Designing an antibody Fv against a Klebsiella FimD/PapC C-terminal domain-containing protein

Target sequence: MKISYQARQGYPLLITVTGAAHPLPFGTEVHDASGRTVGYVGQGGQIYARVEQVRGVLTVRAGEQSCRLAYVLSNGQAETLEQLSLRCE

Starting Fv: VH: QVQLQQSGPEVVKPGASVKMSCKASGYTFTDFAMHWVRQKPGQGLDWIGYIFAKFDITDYDEKFKGKATLTSDTSTSTAYMELSSLRSEDTAVYYCARAYKKPFSGGGLAYWGQGTLVTVSS VL: DIVMTQSPDSLAVSLGERVTMNCKSSQSLYYAYNGKNYLAWYQQKPGQSPKLLIYWASTRASGVPDRFSGSGSGTDFTLTISSVQAEDVAVYYCQQSFIGLTFGGGTKLEIK

Here is the predicted structure of the unmutated complex.
Amino acid sequence: MKISYQARQGYPLLITVTGAAHPLPFGTEVHDASGRTVGYVGQGGQIYARVEQVRGVLTVRAGEQSCRLAYVLSNGQAETLEQLSLRCE
Amino acid sequence: QVQLQQSGPEVVKPGASVKMSCKASGYTFTDFAMHWVRQKPGQGLDWIGYIFAKFDITDYDEKFKGKATLTSDTSTSTAYMELSSLRSEDTAVYYCARAYKKPFSGGGLAYWGQGTLVTVSS
Amino acid sequence: DIVMTQSPDSLAVSLGERVTMNCKSSQSLYYAYNGKNYLAWYQQKPGQSPKLLIYWASTRASGVPDRFSGSGSGTDFTLTISSVQAEDVAVYYCQQSFIGLTFGGGTKLEIK
Repeated sequence: MKISYQARQGYPLLITVTGAAHPLPFGTEVHDASGRTVGYVGQGGQIYARVEQVRGVLTVRAGEQSCRLAYVLSNGQAETLEQLSLRCE
Repeated sequence: QVQLQQSGPEVVKPGASVKMSCKASGYTFTDFAMHWVRQKPGQGLDWIGYIFAKFDITDYDEKFKGKATLTSDTSTSTAYMELSSLRSEDTAVYYCARAYKKPFSGGGLAYWGQGTLVTVSS
Repeated sequence: DIVMTQSPDSLAVSLGERVTMNCKSSQSLYYAYNGKNYLAWYQQKPGQSPKLLIYWASTRASGVPDRFSGSGSGTDFTLTISSVQAEDVAVYYCQQSFIGLTFGGGTKLEIK
């Protein structure tokens, strides 16, 4: 069996966060349900992440601020950037 | 022991493109974003953008979108910036820099390359 | 976007004098949830790359002499050099990292 040399793994996301009590700082880590870092808060408070599943929950923690973001990809195609607007829970 | 070694100076004519490099050593290249910063002669510092190879993320300040393209080669621990459609006002020193702390810049940009001078002259 | 304003544009002092320089952001850089101000200070000597001096507003970076200190919170920040030495001739930049990265315009320090 031959593995492709350079296949991007997972689904790239650009997430606009709503409902956060405070804007999240640039560079804050974003974790998946298993606790792995899958992305970061980018400039302007948007989240850049790459996930392996078409649905799941992301957690963003900065000090005592915590934000759960449940997502479901509408497109589900790898290597196609999916833009989402998710409410901070 | 973190070191960022940038490629040498470039002299180019208006309309040309240049691609410069920033070779990293002393750390795991994919664990940190690489930032790029411009400094025009006698002026301050302008953040251009970053590339974070681990997540295949690039992002740019608005005024550099379409001007700068950031890429990397993880097998050589090298980040690249290409500047296109150069004009005389693009004459500057261009730095690569890495954050002190693990993510992007919460602890400031602690490691800087020596800079690449790009001179655009007719 | 956050605008970073430094003052003064330049200053000249005698060796051994105490120097202060200011940095003001158009928005608060204080994040109450972790108690940090997302503000850094850099020194750039003539012909050299910038060097990180202070991060999180008041934490001295490794290898930076004790005469450098940072203070302030929210929108108003100060870099202090308690006793200026000849090697401190440089331009000093502040930088916010709360929303992207933005540098101030710099304060040039000279020895008279």

All structures and binding outcomes here are computed, not measured.

Variant 1 is LC Y33W/L101H (LC and HC are the binder's light and heavy chains, each numbered sequentially). In CDR-L1, Y33 touches target H22, E64 and Q65, with a backbone hydrogen bond to E64. In CDR-L3, L101 touches target F26. Compared with the template, meaning the best design so far, do these changes do anything to binding?

Prediction: Yes, they weaken it greatly. No reliable binding arrangement emerges. The larger tryptophan may fit poorly, or polar histidine may be a poor partner for F26.

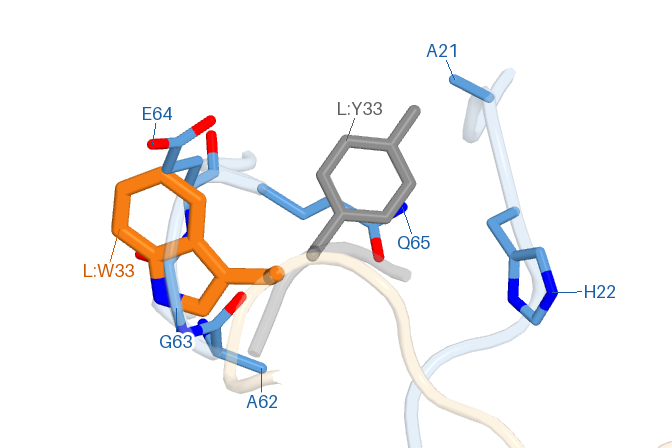
LC Y33W, laid onto the template's pose near target H22, E64 and Q65, with the old side chain gray, the new one orange and target residues blue. In every panel, a dashed line is a polar contact in that particular model; the text counts only contacts that most of the models share.

Variant 2 is HC I57L with LC Y31S. In CDR-H2, I57 touches target Y48. In CDR-L1, Y31 lies against target H22, P25, A62 and Q65, hydrogen-bonding to Q65. Is the pair a help, a hindrance or neither?

Prediction: A major hindrance. The complex is too uncertain to read contacts from. Losing the broad tyrosine ring seems likelier to matter than exchanging similar hydrophobic residues, though neither change is tested alone.

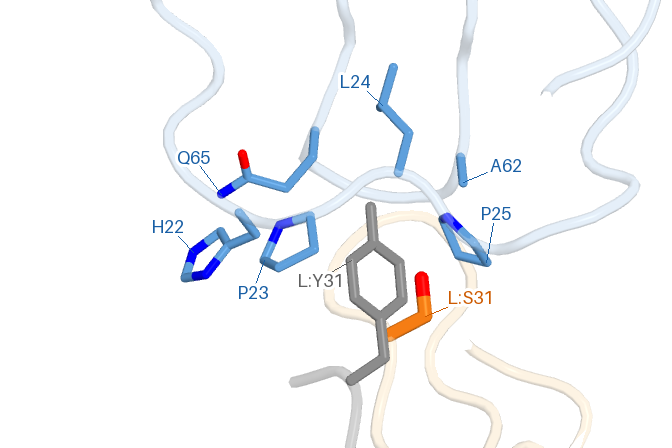
LC Y31S beside target H22, P25, A62 and Q65.

Variant 3 is HC F104L/G106Q, in CDR-H3. F104 touches target F26, G27 and Y40, while G106 makes no steady contact. What is the expected effect?

Prediction: Enhanced binding, and this becomes the template. L104 gives up Y40 but keeps F26 and G27. Q106 rests against G27 and hydrogen-bonds to the F26 backbone. That added bond may outweigh the lost ring, but the credit belongs to the pair.

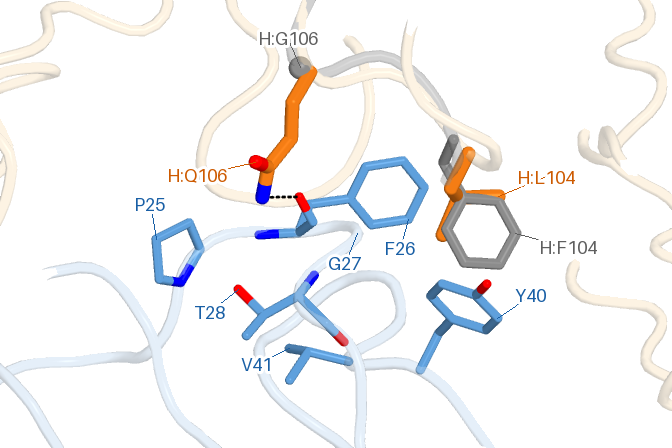
HC F104L/G106Q near target F26, G27 and Y40.

Variant 4 is LC F98G/L101F, in CDR-L3. F98 covers target H22, P23 and P25 and shares a backbone hydrogen bond with target F26, which L101 also touches. Does this improve or worsen binding?

Prediction: It worsens it. G98 only grazes F26, F101 still contacts it, and the binder shifts. Some contacts form elsewhere, but HC D59 loses a hydrogen bond to target Q43. Aromatic rings sit well against proline, so uncovering the target's prolines probably contributes.

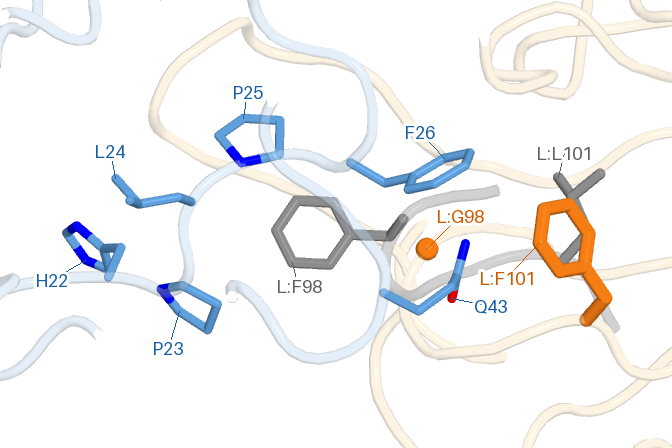
LC F98G/L101F near target H22, P23, P25 and F26.

Variant 5 is LC F98D, replacing the ring over target H22, P23 and P25 on its own. Does it affect binding at all?

Prediction: Yes, it weakens it sharply. The backbone bond to target F26 survives, but the ring's contacts vanish. This suggests the side chain matters, and that a charge is especially unwelcome on this largely nonpolar patch.

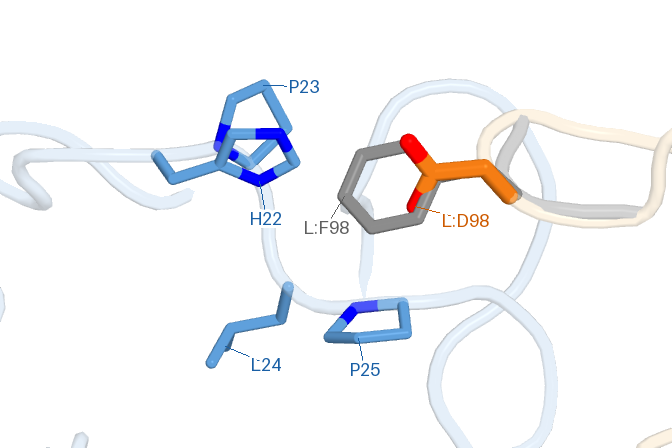
LC F98D beside target H22, P23, L24 and P25.

Variant 6 is HC F55L. In CDR-H2, F55 rests on target T37, V38 and Y40. What is the verdict: help, hindrance or neither?

Prediction: A help, and the change joins the template. L55 keeps V38 and Y40 but drops T37, and HC D59 loses a hydrogen bond to target Q43. These losses do not explain the gain; leucine may simply fit this strand more comfortably.

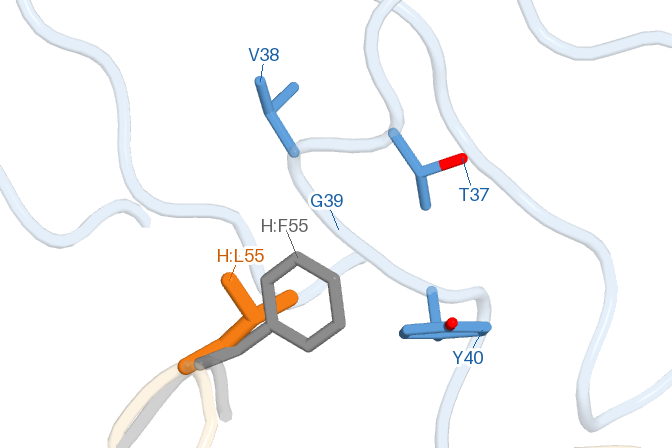
HC F55L against target T37, V38, G39 and Y40.

Variant 7 is HC A53T, at a CDR-H2 position with no steady target contact. What effect should we expect?

Prediction: Diminished binding. T53 makes no steady contact either. Although some contacts appear elsewhere, HC L55 leaves target Y40 and HC D56 loses its salt bridge to target R50. The branched threonine may disturb the loop that positions them.

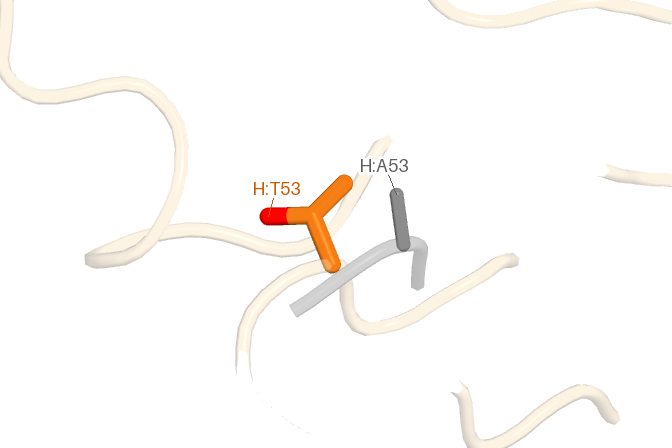
HC A53T, with no target residue close enough to draw.

Variant 8 is LC Y31S/F98Y. Y31 touches target H22, P25, A62 and Q65, hydrogen-bonding to the latter two, while F98 covers target H22, P23 and P25. Is binding better or worse?

Prediction: Much worse. S31 merely brushes P25. Y98 keeps P25 and the backbone bond to target F26, and hydrogen-bonds to the P23 backbone, but leaves H22. Both variants containing Y31S fare badly, which points toward the missing ring without isolating it.

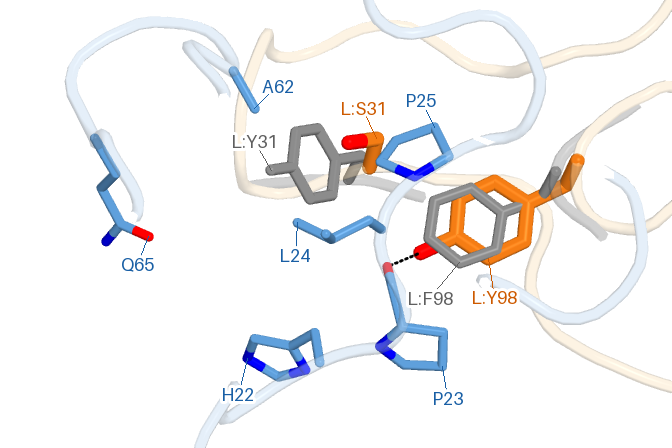
LC Y31S/F98Y near target H22, P23, P25, A62 and Q65.

Variant 9 is HC I57S/T58D, in CDR-H2. I57 rests on target Y48, which T58 only skims. Does binding change?

Prediction: Not really, and the template stays. S57 and HC Y50 gain hydrogen bonds to target Y40, while D58 makes no steady contact. The salt bridge from HC D56 to target R50 and the bond from HC D59 to Y48 disappear. Gains and losses seem to cancel.

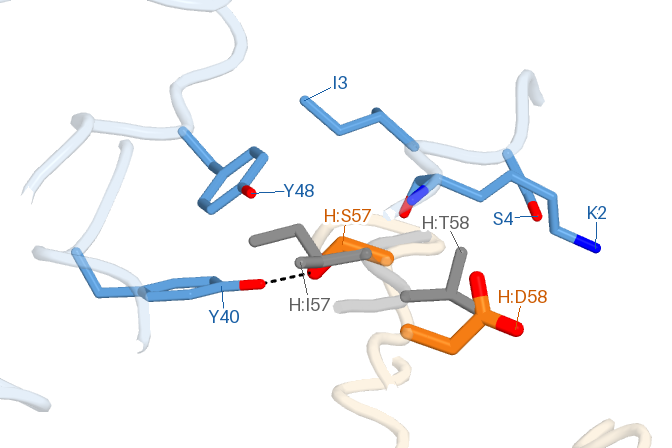
HC I57S/T58D near target Y40 and Y48.

Variant 10 is LC G100L. This CDR-L3 glycine lightly contacts target F26, Q43 and G44. Does leucine help, hinder or do neither?

Prediction: It hinders severely. No dependable complex is modelled. There may be no room for a side chain here, or the loop may need a backbone shape that glycine adopts most easily.

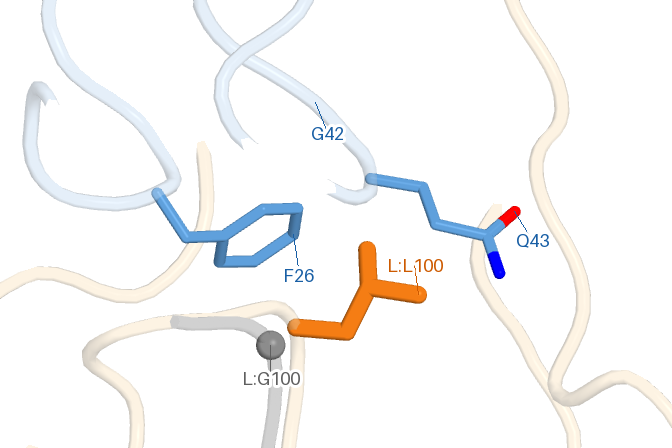
LC G100L near target F26, G42 and Q43.

Variant 11 is HC D59L with LC S97F. In CDR-H2, D59 touches target Q43 and Y48, hydrogen-bonding to the Q43 backbone and to Y48. In CDR-L3, S97 grazes target F26. How is binding expected to respond?

Prediction: It falls steeply. L59 keeps contact with Y48 but cannot make those hydrogen bonds. F97 still only grazes F26, and LC Y31 and F98 leave target H22. Both lost polar bonds and crowding in CDR-L3 could contribute.

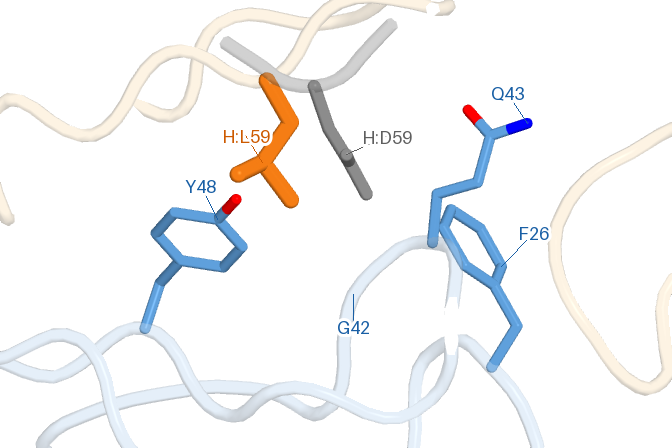
HC D59L near target Q43 and Y48.

Variant 12 is LC S97N, a smaller change to the serine at the edge of target F26. Does it improve or worsen binding?

Prediction: It worsens it. N97 remains marginal to F26. LC F98 loses target P23, while LC I99 gains target G44 and HC D56 forms a salt bridge with target R8. The contacts offer no clear explanation.

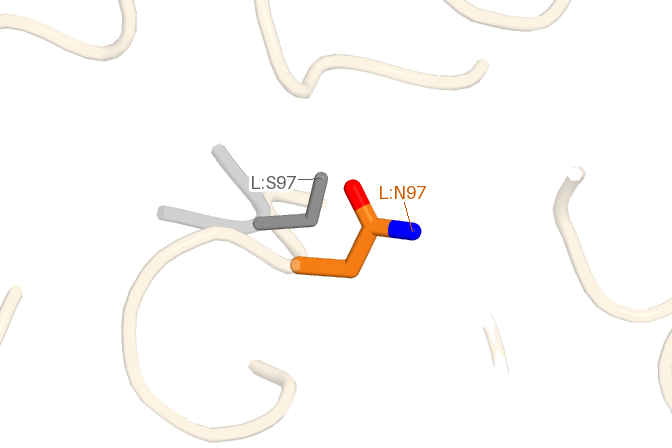
LC S97N, with no target residue close enough to draw.

Variant 13 is HC Q106Y with LC G100L. Q106 hydrogen-bonds to the target F26 backbone and touches target G27; G100 lies near target F26, Q43 and G44. Does this pair alter binding?

Prediction: Yes, it weakens it greatly. The binder finds no trustworthy placement. G100L does this by itself, so the result says little about tyrosine at HC 106.

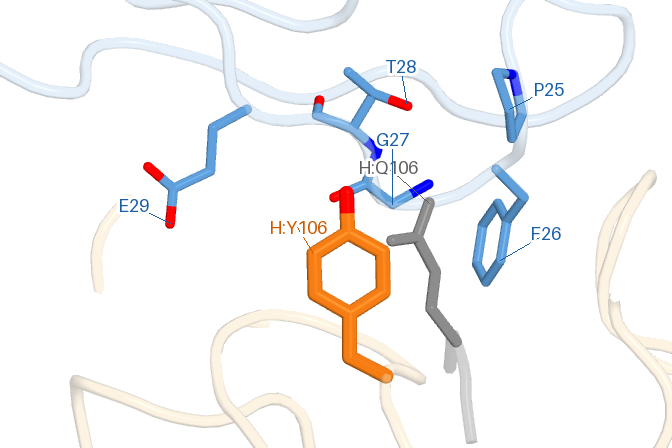
HC Q106Y near target F26, G27 and T28.

Variant 14 is LC S97N/I99N, in CDR-L3. S97 skims target F26, and I99 skims target Q43 and G44. Is this a help, a hindrance or neither?

Prediction: A help, and both changes enter the template. N97 still only skims F26, but N99 hydrogen-bonds to the G44 backbone. Since S97N alone is unfavorable, I99N appears responsible, at least alongside N97. An amide probably suits this exposed backbone better than a hydrophobic side chain does.

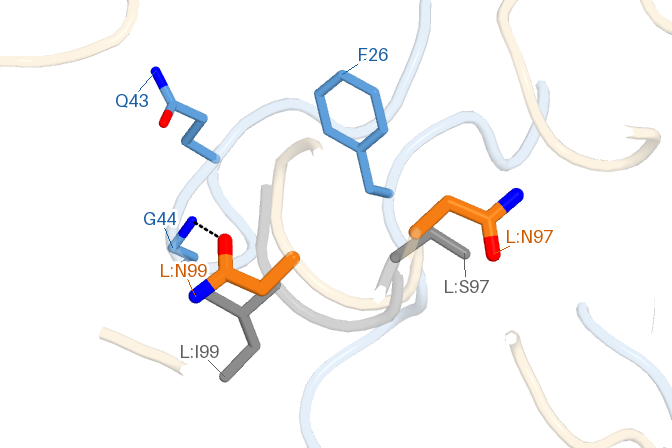
LC S97N/I99N near target F26, Q43 and G44.

Variant 15 is HC D56R with LC Y33W. In CDR-H2, D56 forms a salt bridge with target R50 but sits near the like-charged target E79. Y33 touches target H22, E64 and Q65. What is the expected effect?

Prediction: Reduced binding. R56 pairs with E79 but now faces R50, trading one repulsion for another. W33 moves onto target A62, Q65, S66 and C67, giving up the backbone bond to E64, and LC Y31 loses Q65. Tryptophan can evidently be accommodated, but perhaps at its neighbor's expense; either change could be costly.

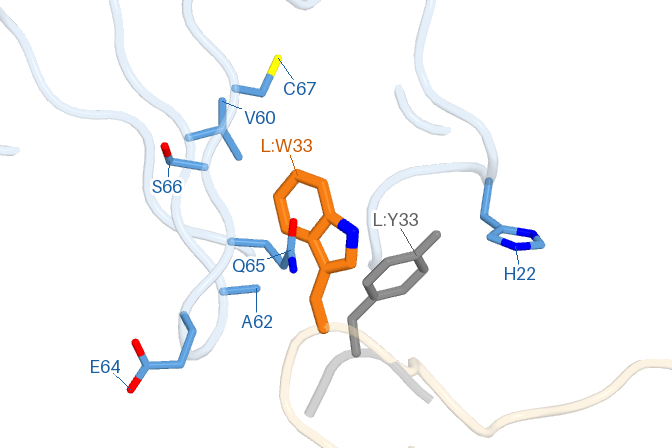
LC Y33W near target A62, Q65, S66 and C67.

Variant 16 is HC Q106L with LC Y33A. Q106 hydrogen-bonds to the target F26 backbone, while Y33 touches target H22, E64 and Q65. Does binding improve or worsen?

Prediction: It worsens greatly. L106 has no steady contact. A33 keeps Q65 and the backbone bond to E64, but loses H22, as does LC F98. Removing both a polar anchor and a ring plausibly loosens the interface, though their shares are unknown.

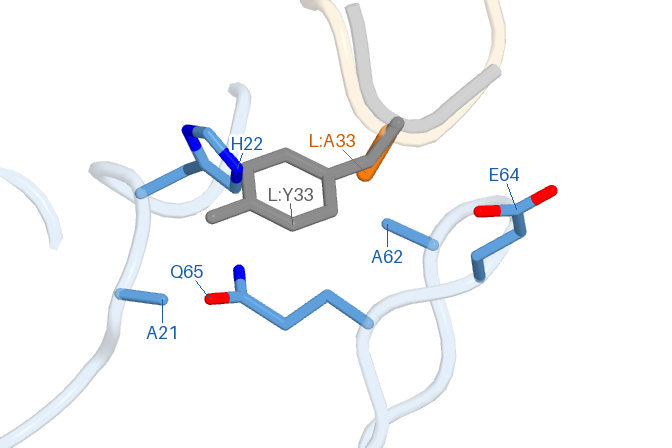
LC Y33A near target H22, E64 and Q65.

The best design overall is variant 14, carrying HC F55L/F104L/G106Q and LC S97N/I99N. It is predicted to bind far better than the start, with a confidently modelled interface.

Final Fv: VH: QVQLQQSGPEVVKPGASVKMSCKASGYTFTDFAMHWVRQKPGQGLDWIGYIFAKLDITDYDEKFKGKATLTSDTSTSTAYMELSSLRSEDTAVYYCARAYKKPLSQGGLAYWGQGTLVTVSS VL: DIVMTQSPDSLAVSLGERVTMNCKSSQSLYYAYNGKNYLAWYQQKPGQSPKLLIYWASTRASGVPDRFSGSGSGTDFTLTISSVQAEDVAVYYCQQNFNGLTFGGGTKLEIK

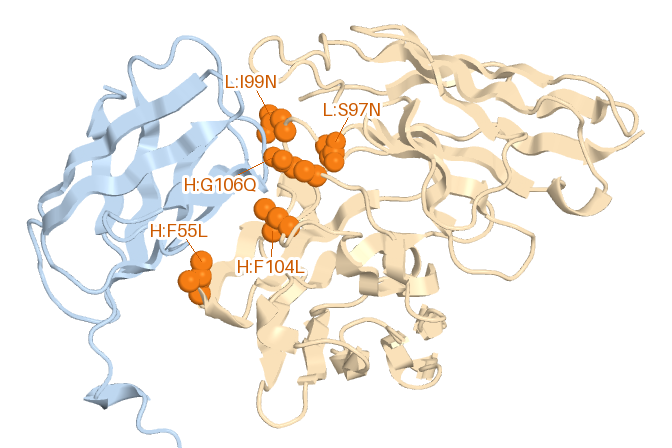
The final complex, with the target pale blue, the binder pale orange and side chains that differ from the start as orange spheres.

The predictions favor a binder that surrounds target F26 with aromatic and hydrophobic side chains, here HC W47, Y50 and L104 and LC L101. They favor rings over the neighboring surface: LC F98 on target H22, P23 and P25, and LC Y31 and Y33 reaching from H22 toward Q65. Beside target V38 to Y40, leucine at HC 55 is preferred to phenylalanine.

Around that core, the favored designs offer polar partners: HC Q106 for the target F26 backbone, LC N99 for the target G44 backbone, HC D59 for target Q43 and Y48, and HC D56 for target R50. Much of this evidence comes from paired changes, so individual contributions remain uncertain.

The predictions argue against stripping away the light-chain rings, placing aspartate at LC 98, or making those polar partners hydrophobic. They also favor keeping LC G100 and HC A53 small, since added bulk there carries a predicted cost even though neither makes much contact with the target.